Designing a minibinder against an NAD-binding protein

A methionine lies at the heart of this site, in a greasy, mostly helical surface with acidic residues along one edge. The target is an NAD-binding protein from an uncultured Faecalibaculum species, and the binder is a helical protein of 71 residues. All structures here are computed, and every verdict on binding comes from a prediction about the interface, not from a measurement.

Target sequence: MKLNTKHRQQPQAGASSRLQNKNVLILGCGHMGALLARSISEQGGWVTVIDRNPDAFTRLPASFSGSVMEEDGMPIQMLEEAGAGSARALAAVTDDEDVNIMWALMARILYDIPVVLCRIKEEALQEIVEDRGIECICPVQLGTETMLNRLEASL

Starting binder: LDRDEPLSIILKILRAARRGDDESLDKYIRQFRRLMKESEGDDKKEIDQLAEIFDVVMDDVDVLARLNRRR

Predicted structure:
């Protein structure tokens, strides 16, 4: 039995992941930042994680293949060193939403990074920032909506 | 100039606007404008870049203040 294999291409390694070979910056190496950094790195993305506290980098697994940078109070120089000029995304995911907004604005306005995600707590901030091409994520609200939907479907 | 102060001042502007603190807001706005006027040499490049962020935040300040007053 002969298959028509003369036109068959090998499946491309990583071709199904849009994170493959993309340069991604993450501000904050708390629980969410560390999980995001690990997940992106496992999918073939190039990740640089920035945090003020070098102890936060202990949340990254020993097998983490990305870069870490301790924030030093010179945000423009630090973004340059992290490769913001060629970055495809920045995710600002610290526990301080005002800091997240500030870094998201720098990423979008100064570097024209095409994908900018900003973790927020207060939904009203969406109205201020999303007009500028920054996507706000409120994890507690998303989790709550998911639980409510499950309760409504199950009860 | 203290390298930490320029971004920190813009952050203080954002926070003052969010809480409706007009007196602090005016103070921090004047403080950043003074930095822009007085900056020289190597510091001027960073201040000019951060001035773009300041201008964006200033566009939003009136919106943030009005939202707080309606609460």
């Amino acid at each position: 039995m002969k298959l028509n294999t003369k036109h068959r291409q090998q499946p491309q390694a990583g071709a199904s992941s849009r994170l493959q070979n993309k340069n991604v910056l993450i501000l904050g190496c708390g629980h969410m930042g560390a999980l995001l950094a690990r997940s992106i790195s496992e999918q073939g993305g190039w990740v640089t994680v920035i945090d003020r506290n070098p102890d936060a980098f202990t949340r990254l697994p020993a097998s983490f293949s990305g870069s870490v940078m301790e924030e030093d109070g010179m945000p423009i120089q630090m973004l340059e060193e992290a490769g913001a000029g060629s970055a495809r995304a920045l995710a600002a995911v610290t526990d301080d939403e005002d800091v997240n907004i500030m870094w998201a604005l720098m990423a979008r306005i100064l570097y024209d990074i095409p994908v900018v995600l900003c973790r927020i707590k207060e939904e009203a901030l969406q109205e201020i920032v999303e007009d500028r091409g920054i996507e706000c994520i409120c994890p507690v609200q998303l989790g709550t909506e998911t639980m409510l939907n499950r309760l409504e479907a199950s009860l | 100039l203290d390298r930490d102060e320029p971004l920190s001042i813009i952050l203080k502007i954002l926070r003052a606007a969010r809480r409706g603190d007009d007196e602090s807001l005016d103070k921090y706005i004047r403080q950043f404008r003074r930095l822009m006027k007085e900056s020289e040499g190597d510091d001027k490049k960073e201040i000019d870049q951060l001035a773009e962020i300041f201008d964006v935040v200033m566009d939003d300040v009136d919106v943030l203040a009005r939202l707080n007053r309606r609460r």

The methionine is the target's M102. Binder helix 1 lies across it and reaches the target's acidic D96, E97 and D98, while binder helix 3 runs from the target's I109 and L110 to I128. Each mutant is made from the best design so far and compared with it.

1. The R18K mutant is predicted to bind more weakly than the starting design. In binder helix 1, R18 forms salt bridges with the target's E97, D98 and E122 and leans on L125. Lysine keeps only the L125 contact, and the binder settles into a different position. The charge is unchanged, so the likely loss is arginine's broad guanidinium group, which can engage several carboxylates at once.

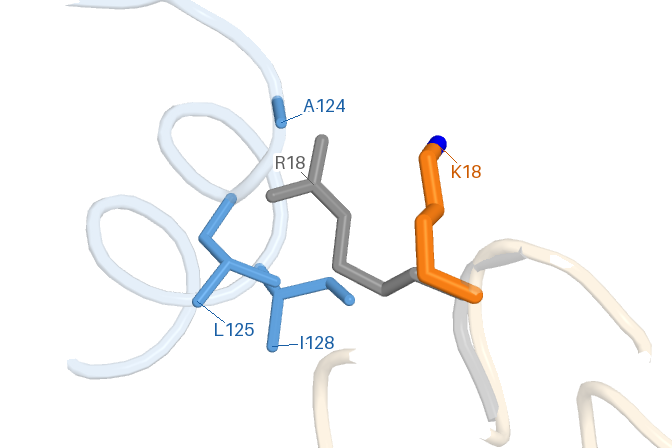
R18K near target A124, L125 and I128, with the old binder laid onto the new pose, the old side chain gray, the new one orange and target residues blue. In every panel, a dashed line is a polar contact in that particular model; a bond that most other predictions lack is treated as absent in the text.

2. Predicted binding deteriorates after R15S. One turn earlier in helix 1, the binder's R15 pairs with the target's D96 and D98, whereas serine only grazes D98. Giving up a hold on this acidic patch with little in return probably explains the decline.

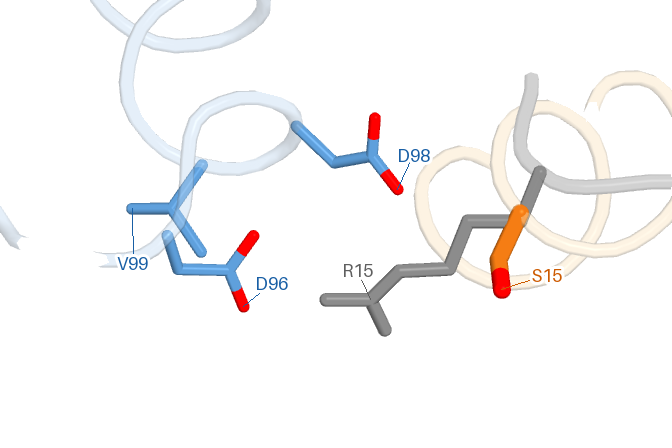
R15S with target D96, D98 and V99.

3. I53D is predicted to render the binder far less potent at binding the target. The binder's I53, in helix 3, nestles among the target's L105, M106, I109 and L110. With aspartate there, no reliable bound arrangement emerges. Burying a carboxylate means stripping away its water, and these nonpolar neighbours presumably offer nothing in compensation.

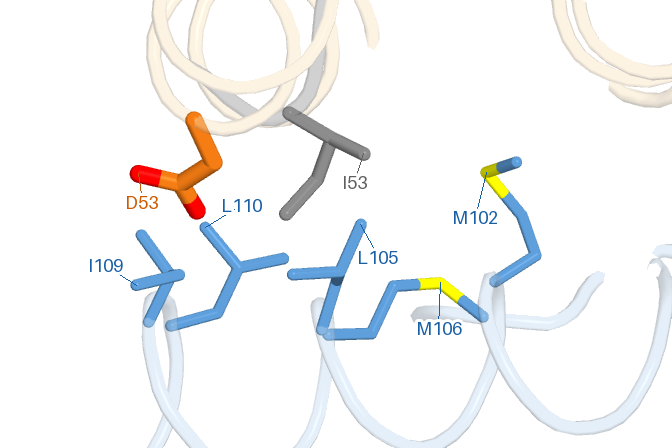
I53D laid onto the earlier design's pose, with target M102, L105, M106, I109 and L110.

4. Against the target, the P6A form is predicted to perform better than the starting design. Neither proline nor alanine at this helix 1 position makes lasting contact with the target. Nearby, however, the binder's R3 now meets the target's I76, and its D4 gains contact with P75 and a hydrogen bond to the I76 backbone. Proline constrains the backbone and lacks an amide hydrogen, so alanine may let the start of the helix seat more comfortably. P6A is carried forward.

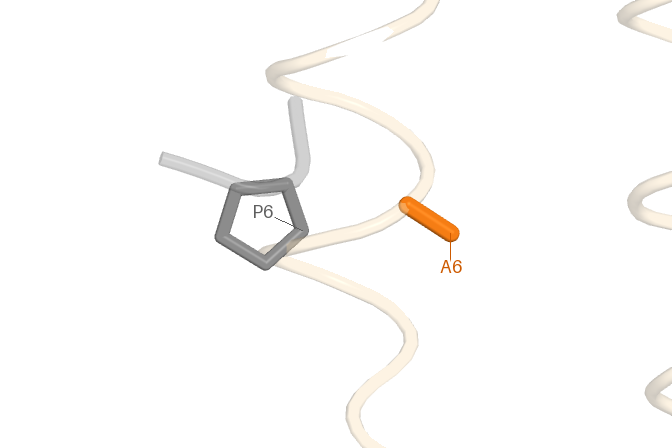
P6A, with no target residue close enough to be drawn.

5. Here I10L keeps predicted binding steady. Both side chains rest against the target's M102 from helix 1, and some surrounding contacts are exchanged. The methionine seems to accept either branching pattern in a nonpolar partner of this size. The binder keeps I10.

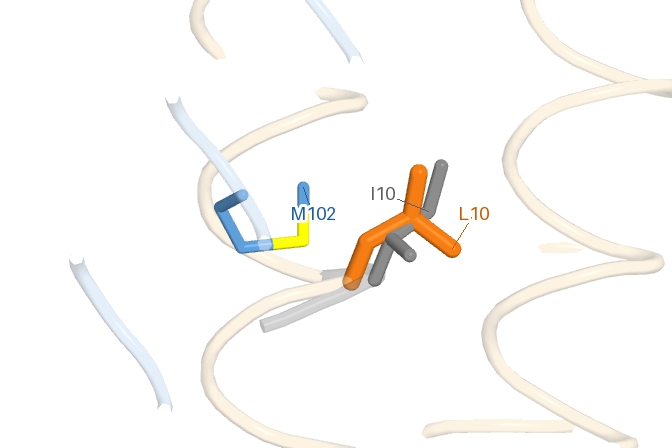
I10L with target M102.

6. With D4V in place, the binder is expected to underperform the best design so far. Near the start of helix 1, D4 lies against the target's M74, P75 and I76 and hydrogen-bonds to the I76 backbone. Valine touches only M74. Its side chain cannot accept a hydrogen bond, which is a plausible reason for the loss.

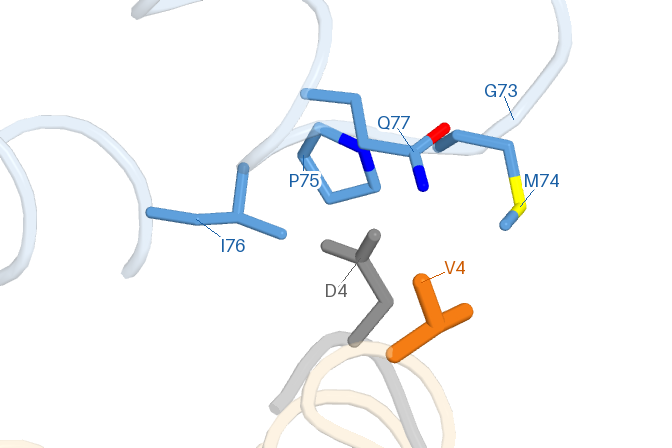
D4V with target G73, M74, P75, I76 and Q77.

7. The L7R mutant is expected to bind far more weakly than the best design so far. The binder's L7, in helix 1, sits against the target's I76 and M106. Arginine lies against P75 and M102 instead, the binder is displaced, and its D4 loses touch with the target's M74 and P75. A long, charged side chain probably cannot fit this greasy spot without disturbing its neighbours.

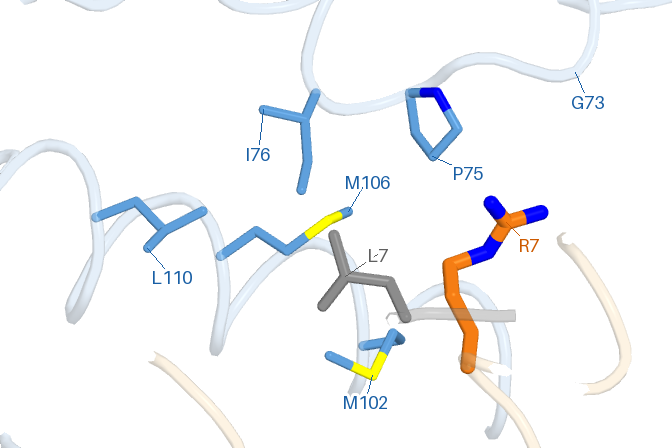
L7R with target G73, P75, I76, M102, M106 and L110.

8. Modelled binding deteriorates after D4L. Leucine touches the target's Q77 but gives up aspartate's contacts with M74, P75 and I76, including the backbone hydrogen bond. The binder's R3 leaves the target's I76 for polar contacts with E80 and Y111, evidently without making up the difference. Valine and leucine together suggest that a polar contact serves this position better than nonpolar bulk.

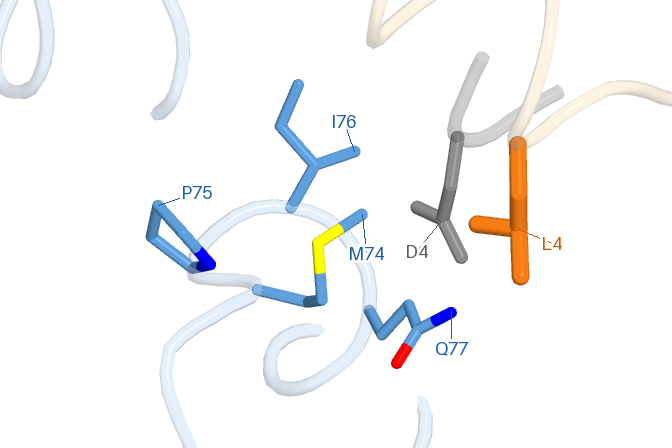
D4L with target M74, P75, I76 and Q77.

9. D60L may render the binder more potent at binding the target, according to the prediction. In helix 3, D60 touches only the target's I128, while leucine reaches I101 and L125 as well. The binder's V63 also gains contact with the target's A124 and L125, although its R15 loses the salt bridge to D98. The benefit probably comes from replacing a charge with a nonpolar group beside a hydrophobic patch. D60L joins P6A in the best design so far.

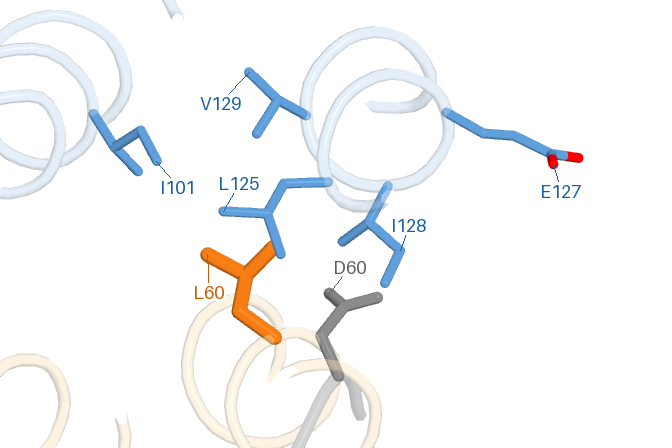
D60L with target I101, L125, E127, I128 and V129.

10. Against the target, the L7I form is predicted to perform on a par with the best design so far. Isoleucine preserves leucine's contacts with the target's I76 and M106 and adds M102. Set beside L7R, this suggests that nonpolar character matters more here than exact shape. The binder keeps L7.

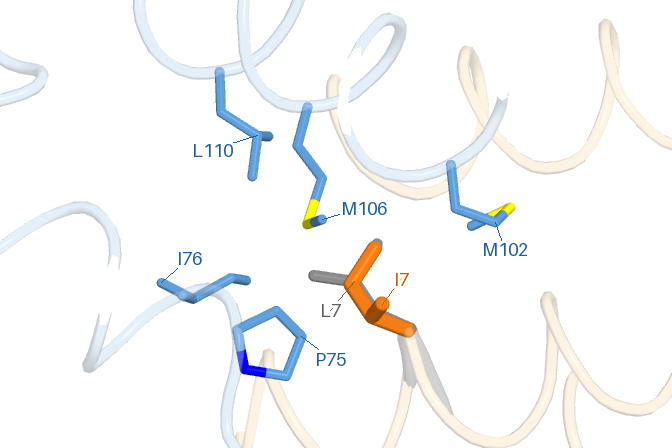
L7I with target P75, I76, M102, M106 and L110.

11. Here R15T leaves predicted binding about level. In the current design, the binder's R15 pairs with the target's D96 and touches D98, but also lies near the like charge of the target's R52. Threonine trades all this for a hydrogen bond to D98. That bond, which serine did not make, may explain their different outcomes, though serine was tried before P6A and D60L and the comparison is imperfect. R15 stays.

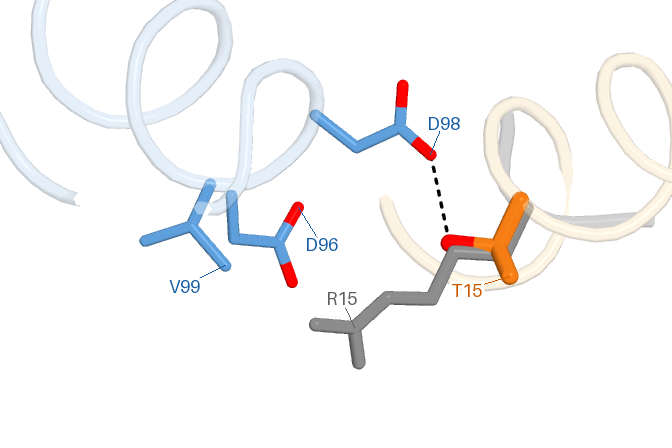
R15T with target D96, D98 and V99.

12. With Q49D in place, the binder appears in the prediction to match the best design so far. Q49, in helix 3, touches the target's I109 and L110 and hydrogen-bonds to the I109 backbone. Aspartate keeps both contacts without the bond, which therefore seems dispensable. Unlike nearby binder position 53, this one tolerates a charge, perhaps because it is more exposed. The mutation is not kept.

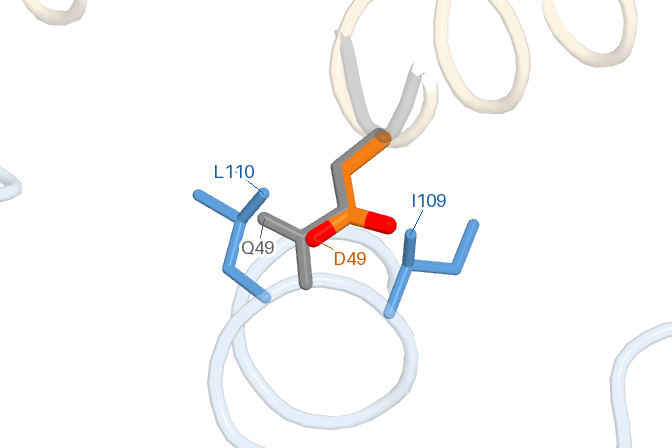
Q49D with target I109 and L110.

13. The I47L mutant is predicted to bind about as well as the best design so far. Neither residue at this helix 3 position engages the target consistently, so a conservative exchange has little to alter at the interface. I47 stays.

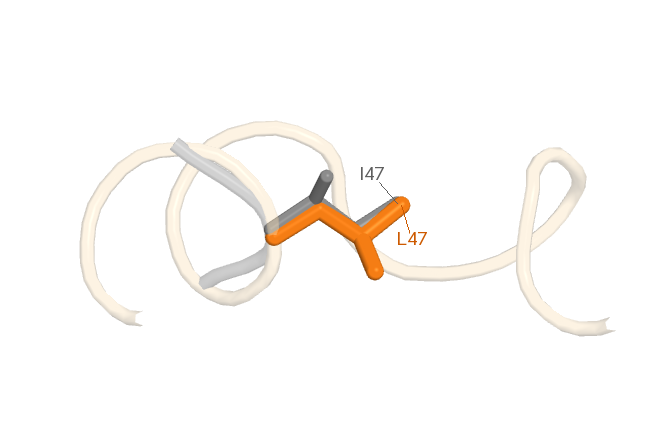
I47L, with no target residue near enough to be shown.

14. Computed binding remains comparable after Q49L. Like aspartate, leucine keeps contact with the target's I109 and L110 and loses glutamine's backbone hydrogen bond. Amide, acid and hydrocarbon all fare alike, so the position appears undemanding. Q49 stays.

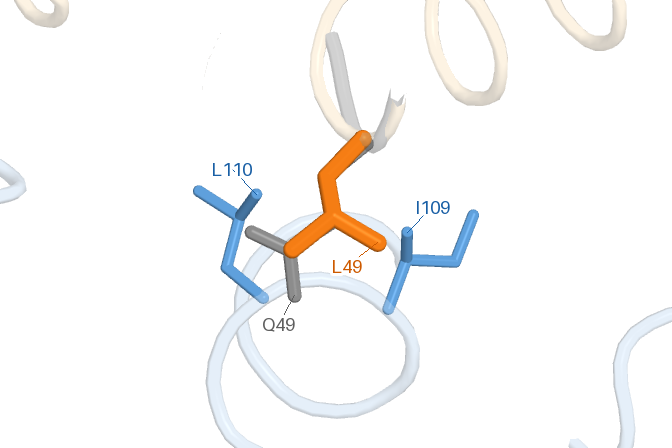
Q49L with target I109 and L110.

15. R3M is predicted to leave the binder about equally potent at binding the target. At the start of helix 1, arginine lies against the target's I76, while methionine touches L110 instead. One nonpolar contact seems to substitute for another, with little need for the charge. R3 stays.

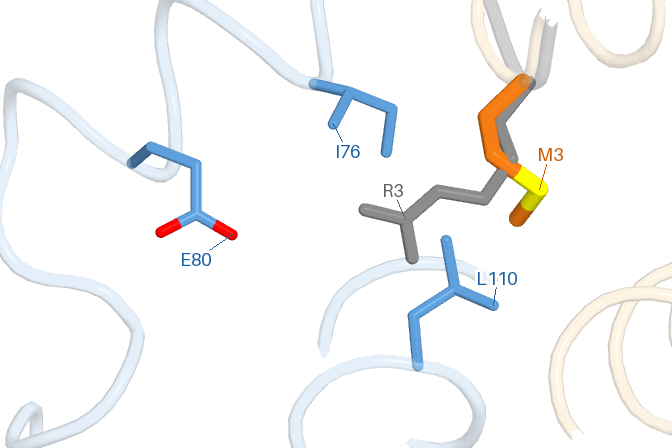
R3M with target I76, E80 and L110.

16. Against the target, the L60V form is expected to perform about as well as the best design so far. The smaller valine retains the target's L125 but loses I101 and I128, and the binder's L67 parts from the target's A124. That this costs so little suggests D60L helped more by exchanging a charge for a nonpolar group than through leucine's reach. L60 stays.

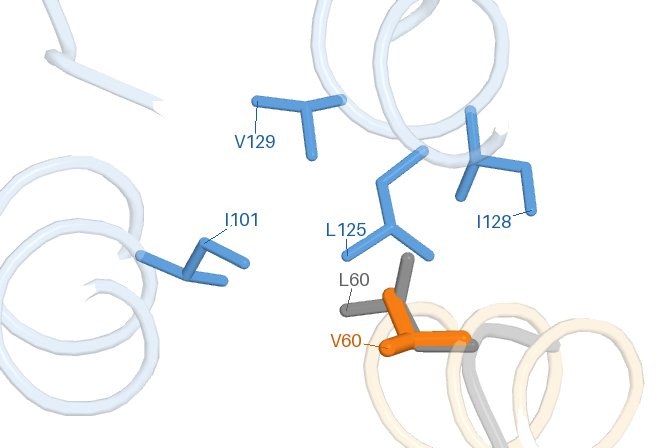
L60V with target I101, L125, I128 and V129.

The best design overall is P6A/D60L. It is predicted to bind far better than the starting design, and its interface is modelled with confidence.

Final binder: LDRDEALSIILKILRAARRGDDESLDKYIRQFRRLMKESEGDDKKEIDQLAEIFDVVMDLVDVLARLNRRR

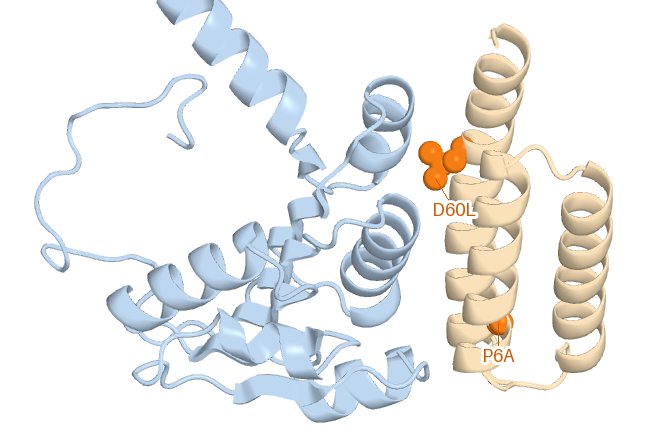
The whole final complex, with the target pale blue, the binder pale orange and the side chains that differ from the start as orange spheres.

For this target, the predictions favor a nonpolar centre with specific polar contacts at its edges. Binder I53 belongs in the patch formed by the target's L105, M106, I109 and L110. Leucine or isoleucine suits binder position 7, against the target's I76 and M106, and position 10, against M102. Leucine or valine suits binder position 60, beside the target's L125. Charges are best avoided at binder positions 7, 53 and 60.

At the edges, the predictions favor arginine over lysine at binder position 18, facing the target's E97 and D98. Binder position 15 does well with a residue that engages the same acidic patch, such as arginine or threonine. Aspartate at binder position 4, bonded to the backbone of the target's I76, is preferred to valine or leucine, and alanine is preferred to proline at binder position 6. Binder positions 3, 47 and 49 tolerate the substitutions tried, with no clear predicted gain from any of them.